# Reading a nanobody interface, mutation by mutation

The target is a carrier domain-containing protein from Actinomycetes, possibly just one domain of it.

Target sequence: MTSTQSTHSEVFTVVREVVSDILPEVTDIPGHKHLKDLGADSVDRVEIILALMDHFGVQAPMSDFSAVPDVDRLVAFLAERSTR

Starting nanobody: EVQLVESGGGLVQTGGSLRLSCTASGSISSFIFIGWYRQVPGTQYELVAGIFNQTPLYYEDSVKGRFTISRDNAKNTLYLQMNSLKPEDTGMYYCAGYLRGRGRLSWGQGTQVTVSS

Predicted starting complex, target first:
């Protein structure tokens, strides 16, 4: 990968796939919304975050994710820390 | 498949302490996350405390300074030390863990904690 835009787009694709697997009723994932605003409860949010950290090899405290305000910032957070 | 079994719940007075245990049937270190959720029936689960990648990473704001999560990898056991208990801490406490590639948490059956005023 040669650009930040390509990395962001690739990460967003994975985020969309994980969210759709756990919340199958969600058909659109606007970048400006928080996961809770998509209908994710506390179990859903932990499962989504853990699946994403597992996929990208991210090592970060769970509390760092509670400060992330929306999907766009989640994508950026993951892209910055990905080891894969 | 790794199974999780909780113990140590009970009835305790406000200000009291309890220590919860969660024993895994396999290696507890296989979980990339393991932690404690609590629920009053009919309400949503609340993540109380969790360990990500072998270190404590999360405590709910309402339990910080009162609860301590820890683990003993040799005994395949996760602990939750609960001090200065309040009636608001009453609920069913579940051990839950995330194994690589599962996509979902694996859950124990729960242990009841009741804090009387």
């Amino acid at each position: 990968m040669t650009s930040t835009q390509s990395t962001h787009s690739e990460v967003f694709t994975v985020v969309r796939e994980v969210v759709s697997d756990i919340l199958p009723e969600v058909t659109d994932i606007p970048g400006h919304k928080h996961l809770k605003d998509l209908g994710a409860d506390s179990v859903d949010r932990v499962e989504i975050i853990l699946a994403l950290m597992d996929h990208f090899g991210v090592q970060a405290p769970m509390s760092d994710f509670s400060a992330v305000p929306d999907v766009d910032r989640l994508v950026a957070f993951l892209a910055e820390r990905s080891t894969r | 498949e790794v199974q999780l079994v909780e113990s140590g719940g009970g009835l305790v007075q406000t200000g009291g302490s309890l220590r919860l245990s969660c024993t895994a049937s396999g290696s507890i270190s296989s979980f990339i996350f393991i932690g404690w959720y609590r629920q009053v029936p009919g309400t949503q689960y609340e993540l109380v405390a969790g360990i990500f990648n072998q270190t404590p990473l999360y405590y709910e704001d309402s339990v910080k300074g009162r609860f301590t999560i820890s683990r003993d990898n040799a005994k395949n056991t996760l602990y939750l030390q609960m001090n200065s208990l309040k009636p608001e801490d009453t609920g069913m406490y579940y051990c839950a863990g995330y194994l690589r590639g599962r996509g979902r948490l694996s859950w124990g059956q729960g242990t009841q904690v009741t804090v009387s005023s």

The nanobody lies along the target helix running from S42 to D54. Its framework covers target V43, aromatic side chains from all three CDR loops gather around target L50, and CDR3 reaches target D21, E47 and D54.

Every structure and outcome here comes from computation, with no laboratory measurement behind it. Numbering is sequential along each chain, and residues belong to the binder unless marked as the target's.

## Trial 1

Problem: N53 hydrogen-bonds to target Q59, Y58 has no lasting contact, and G103 grazes target I22 and E47. What does N53Y/Y58F/G103T do?

Solution: Predicted binding is about the same, so the start remains the working design. Y53 rests on target Q59, F58 meets target M62, and T103 hydrogen-bonds to target D21. R104 shifts its salt bridge from target D21 to E47, so gains and losses may cancel.

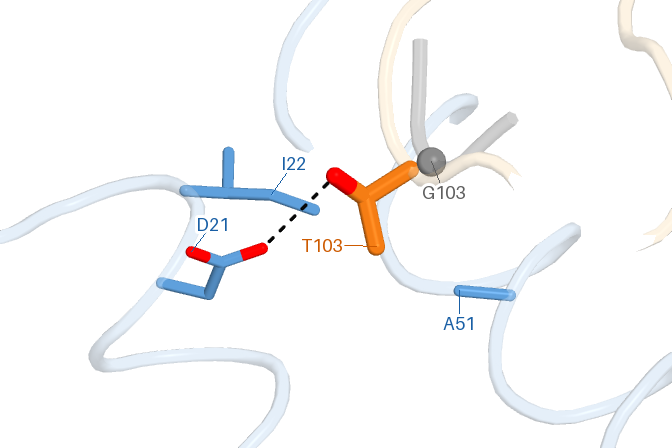
G103T beside target D21, I22 and A51, with the old side chain gray, the new one orange and target residues blue. Here and below, any dashes link polar atoms that lie close in one sampled model; only those that persist from model to model count as bonds in the text.

## Trial 2

Problem: L57 lies against target P61, while Y58 and G103 touch little. How does L57N/Y58N/G103L fare?

Solution: The predicted effect is neutral, and nothing is kept. N57 lets go of target P61, perhaps offsetting new contacts from N58 to target M62 and from L103 to target D21 and I22.

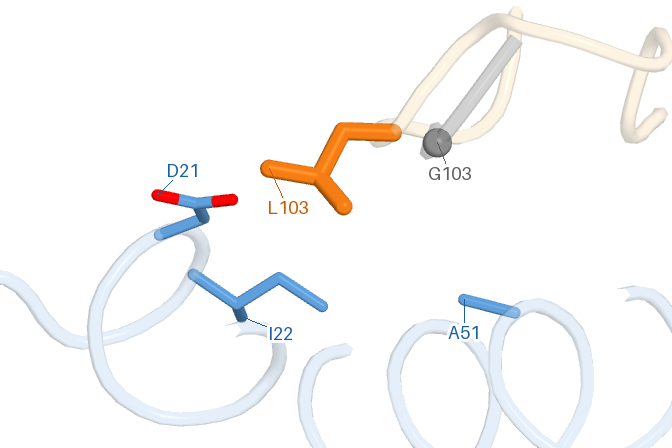
G103L with target D21, I22 and A51.

## Trial 3

Problem: The backbones of G101 and L105 hydrogen-bond to target D54 and E47 respectively, and R104 pairs with target D21. What follows from G101R/R104S/L105I?

Solution: Predicted binding is weaker, with no reliable pose. Serine cannot form a salt bridge, but any of the three mutations could be responsible.

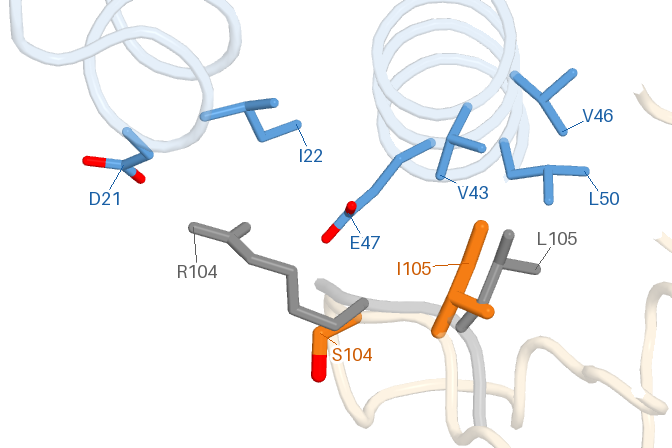
L105I and R104S near target D21, I22, V43 and E47.

## Trial 4

Problem: I32 touches target D54, P56 has no regular partner, and G103 skims target I22 and E47. What about I32L/P56N/G103T?

Solution: The predicted effect is positive, and this becomes the working design. L32 also reaches target L50, N56 stays free, and T103 hydrogen-bonds to target D21 and leans on I22. R104 again switches its salt bridge to target E47. The credit cannot be divided, especially since G103T also appeared in a neutral trial.

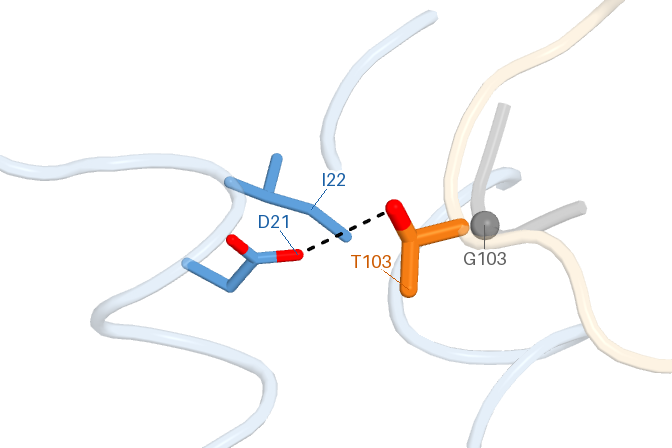
G103T against target D21 and I22.

## Trial 5

Problem: R102 brushes target A51, while R104 lies along target I22 and pairs with E47. How does R102V/R104S compare?

Solution: Predicted binding is much weaker, and the pose becomes uncertain. Removing two positive charges near an acidic surface is a plausible cause.

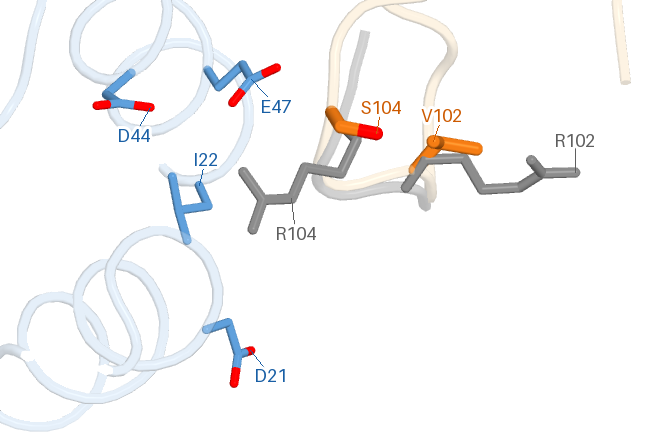
R104S and R102V near target D21, I22, D44 and E47.

## Trial 6

Problem: L32 contacts target L50 and D54. What happens with L32G?

Solution: The predicted effect is negative, and no dependable pose emerges. Glycine has no side chain to cover the helix and may also loosen CDR1.

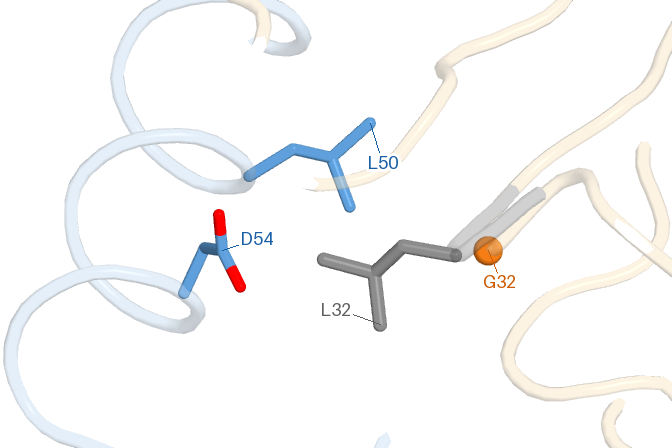
L32G beside target L50 and D54.

## Trial 7

Problem: L32 sits on target L50 and D54, and R104 forms a salt bridge with target E47. What does L32V/R104E do?

Solution: A strongly negative predicted effect leaves the placement unresolved. Glutamate would likely be repelled by target E47 and D21, though the shorter valine may contribute.

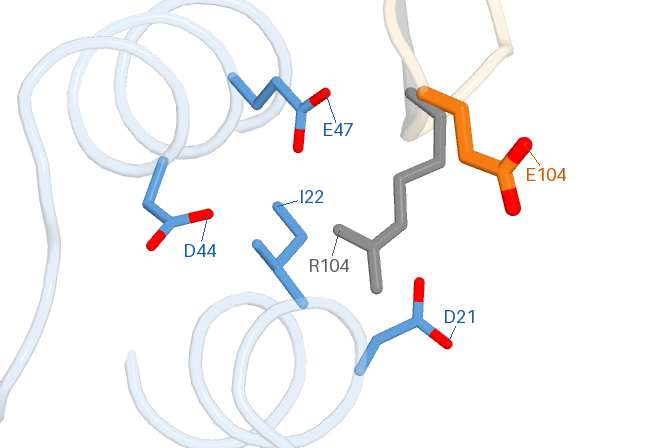
R104E among target D21, I22, D44 and E47.

## Trial 8

Problem: N53 now only grazes target M53, V58 and Q59, while R100 pairs with target D54. Where does N53R/R100S lead?

Solution: Predicted binding is stronger, and both mutations join the working design. R53 hydrogen-bonds to the backbone of target V58 and lies along Q59, perhaps thanks to its length. S100 hydrogen-bonds to target D54, suggesting that a salt bridge is unnecessary there.

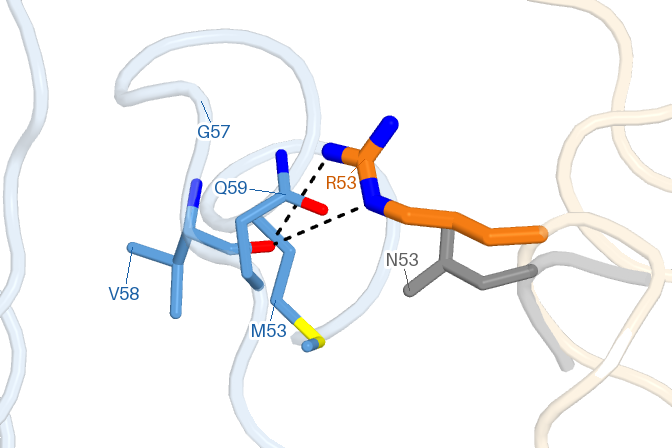
N53R with target M53, V58 and Q59.

## Trial 9

Problem: Y58 has no steady partner, while L105 holds target E47 through packing and a backbone hydrogen bond. What comes of Y58R/L105V?

Solution: Predicted binding is far weaker, without a trustworthy pose. Valine branches close to the backbone and might disturb that bond, but R58 could also be at fault.

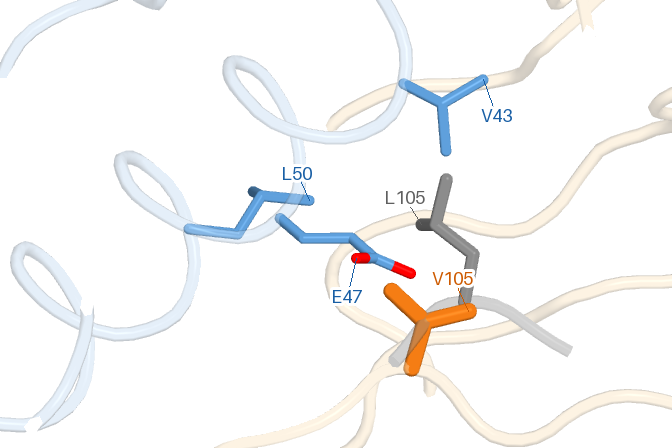
L105V near target V43, E47 and L50.

## Trial 10

Problem: R102 now makes no persistent contact. What is the effect of R102K?

Solution: Predicted binding is essentially unchanged, so arginine stays. Lysine keeps the charge and only brushes target A51, as might be expected at the interface's edge.

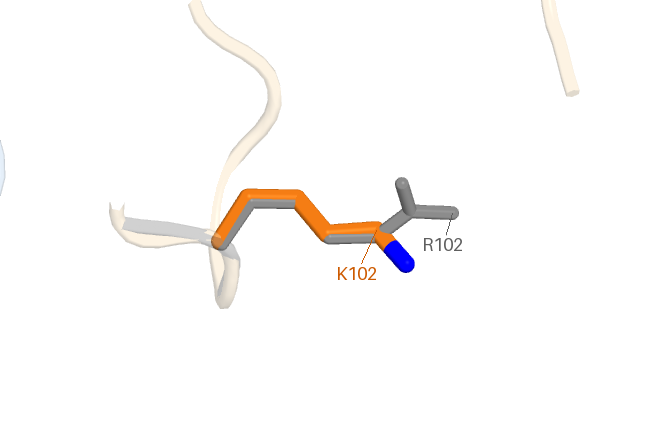
R102K, with no target residue close enough to draw.

## Trial 11

Problem: F33 covers target L50 and M62, and L105 rests on target E47. How does F33V/L105F fare?

Solution: The predicted effect is strongly negative, with no credible pose. Valine may leave a gap, phenylalanine may crowd the helix, or both.

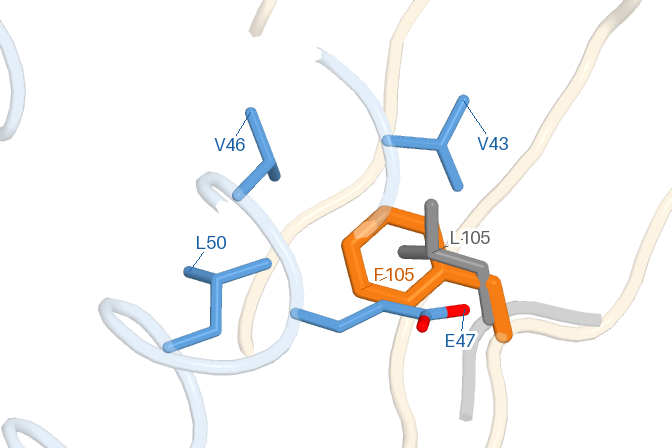
L105F, laid onto the earlier design's pose, with target V43, V46, E47 and L50.

## Trial 12

Problem: L32 currently leans on target D54. What does L32N bring?

Solution: Much weaker binding is predicted, and the pose is unsettled. Asparagine is close to leucine in size but polar, so this position seems to need nonpolar bulk.

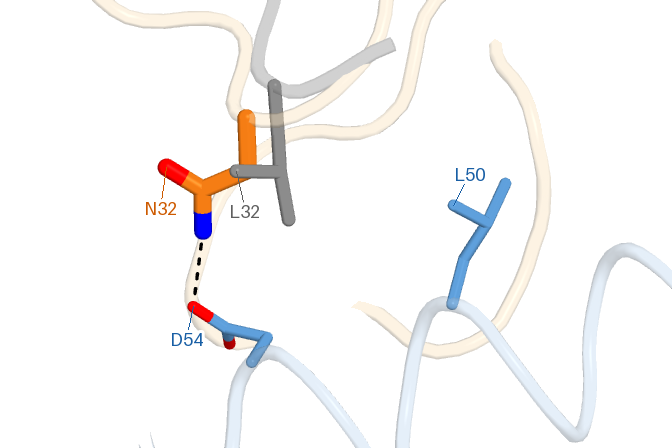
L32N next to target L50 and D54.

## Trial 13

Problem: F52 contacts target L50, M53 and M62. What happens with F52K?

Solution: The predicted effect is large and negative. Of those partners, K52 keeps only target M53, and R53 loses its bond to target V58. Lysine may fit this spot poorly or clash electrostatically with neighbouring R53.

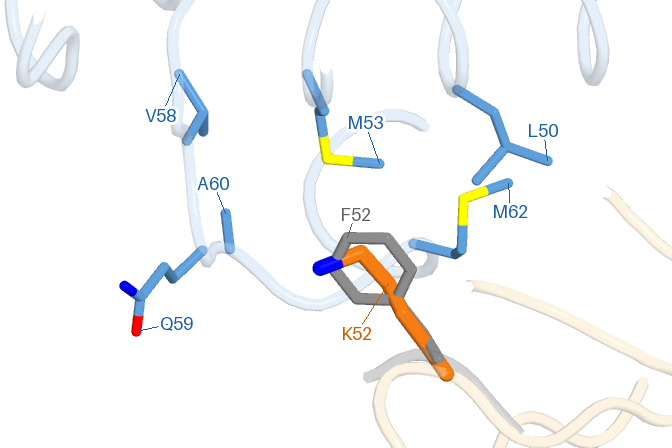
F52K near target L50, M53 and M62.

## Trial 14

Problem: Y98 spans target L50, A51 and D54, and the G101 backbone bonds to target D54. What about Y98D/G101E?

Solution: Predicted binding is far weaker, and no clear pose remains. The pair removes a broad ring and puts negative charges beside target D54, which probably repels them.

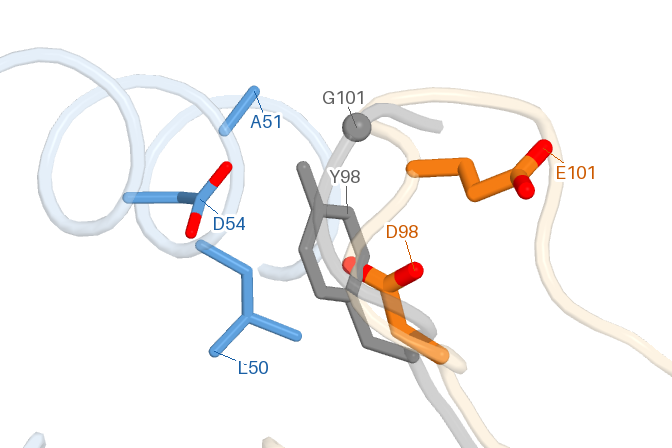
Y98D and G101E by target L50, A51 and D54.

## Trial 15

Problem: L105 meets target E47 with both side chain and backbone. What does L105N do?

Solution: The predicted effect is strongly negative. N105 loses hold of the target, and Y98 and S100 release target D54, despite new contacts elsewhere. Leucine appears to seat CDR3 as a whole.

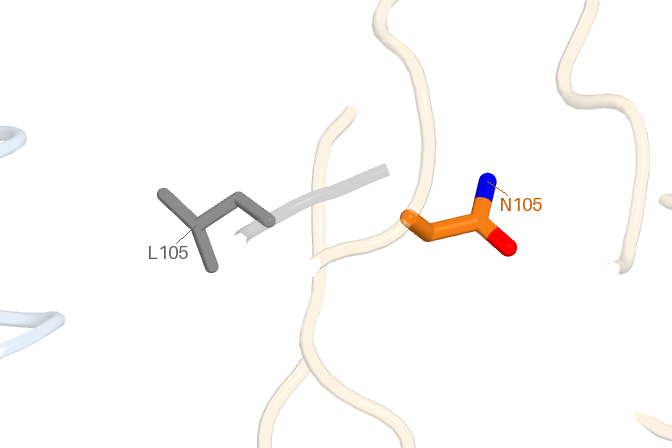
L105N, with the old binder laid onto the new pose and no target residue near enough to draw.

## Trial 16

Problem: F33 lies on target L50 and M62, while R53 bonds to target V58 and rests on Q59. How does F33L/R53K compare?

Solution: Weaker binding is predicted. L33 keeps both partners and K53 keeps the bond, but K53 leaves target Q59 and F52 leaves target M62. The smaller replacements may fill the space less well.

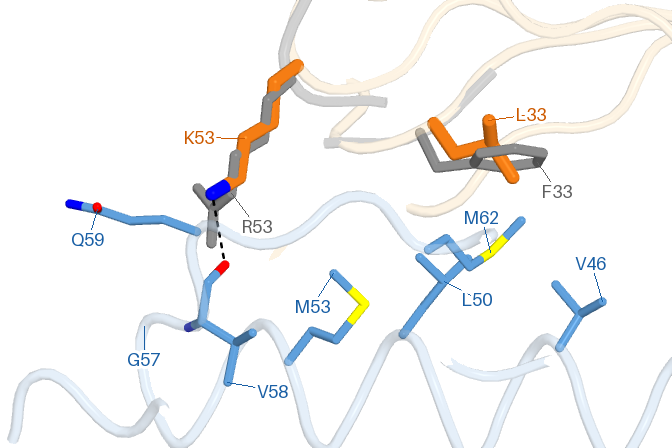
R53K and F33L with target L50, V58, Q59 and M62.

## Trial 17

Problem: L32 touches target D54, and R53 engages target V58 and Q59. What follows from L32F/R53N?

Solution: The predicted effect is negative. F32 moves onto target L50 and M53, while N53 hydrogen-bonds to target Q59 instead of V58. F33 loses target M62 and F52 loses target M53, possibly because the added ring displaces them.

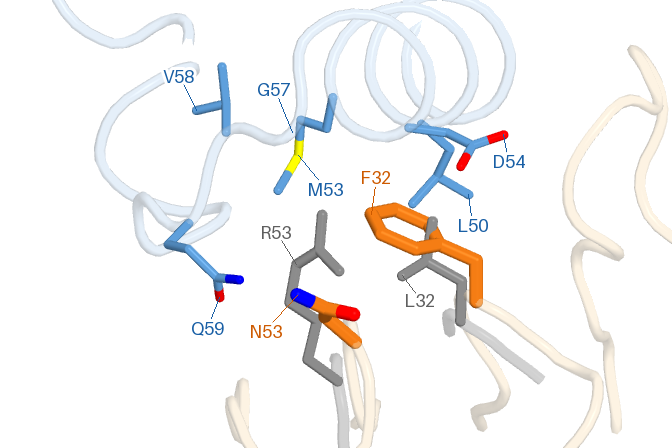
L32F and R53N around target L50, M53, D54 and Q59.

## Trial 18

Problem: F52 sits against target L50, M53 and M62. What does F52D do?

Solution: Predicted binding is much stronger, giving a new working design. D52 merely grazes target A60 and P61, and R53 releases target V58 and Q59. Meanwhile Q54 meets target Q59, and Y58 settles on target M62 and S63. A short side chain may let CDR2 reseat where lysine could not, but the contacts do not explain so large a gain.

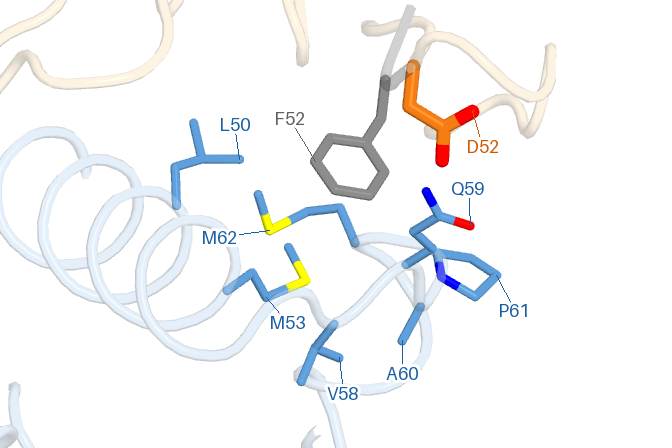
F52D near target L50, M53, A60, P61 and M62.

## What this target wants

The best design carries I32L/F52D/N53R/P56N/R100S/G103T. Its modelled interface is confident, and its predicted binding is far stronger than the start's.

Final sequence: EVQLVESGGGLVQTGGSLRLSCTASGSISSFLFIGWYRQVPGTQYELVAGIDRQTNLYYEDSVKGRFTISRDNAKNTLYLQMNSLKPEDTGMYYCAGYLSGRTRLSWGQGTQVTVSS

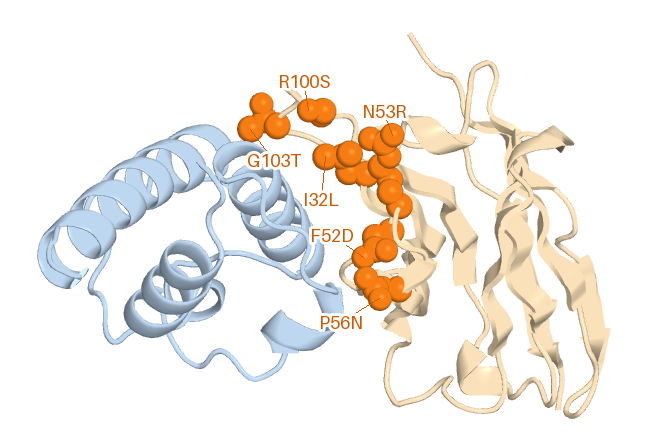
The final complex, with the target pale blue, the binder pale orange and side chains that differ from the start as orange spheres.

The predictions favor nonpolar cover along the target helix, with leucine at 32, aromatic rings at 33 and 98 over target L50, and framework Y45 and W107 on target V43. In CDR3 they favor L105 and a positive R104 against target E47, with hydrogen bonds from Y98, S100 and G101 to target D54 and from T103 to target D21. In CDR2 they favor aspartate at 52, with Q54, N56 and Y58 lying along target Q59 to S63.

They disfavor glycine or asparagine at 32, lysine at 52 and asparagine at 105. Other replacements at 33 or 105, losing R104, and acidic residues in CDR3 also look best avoided, although those were tried only in combination.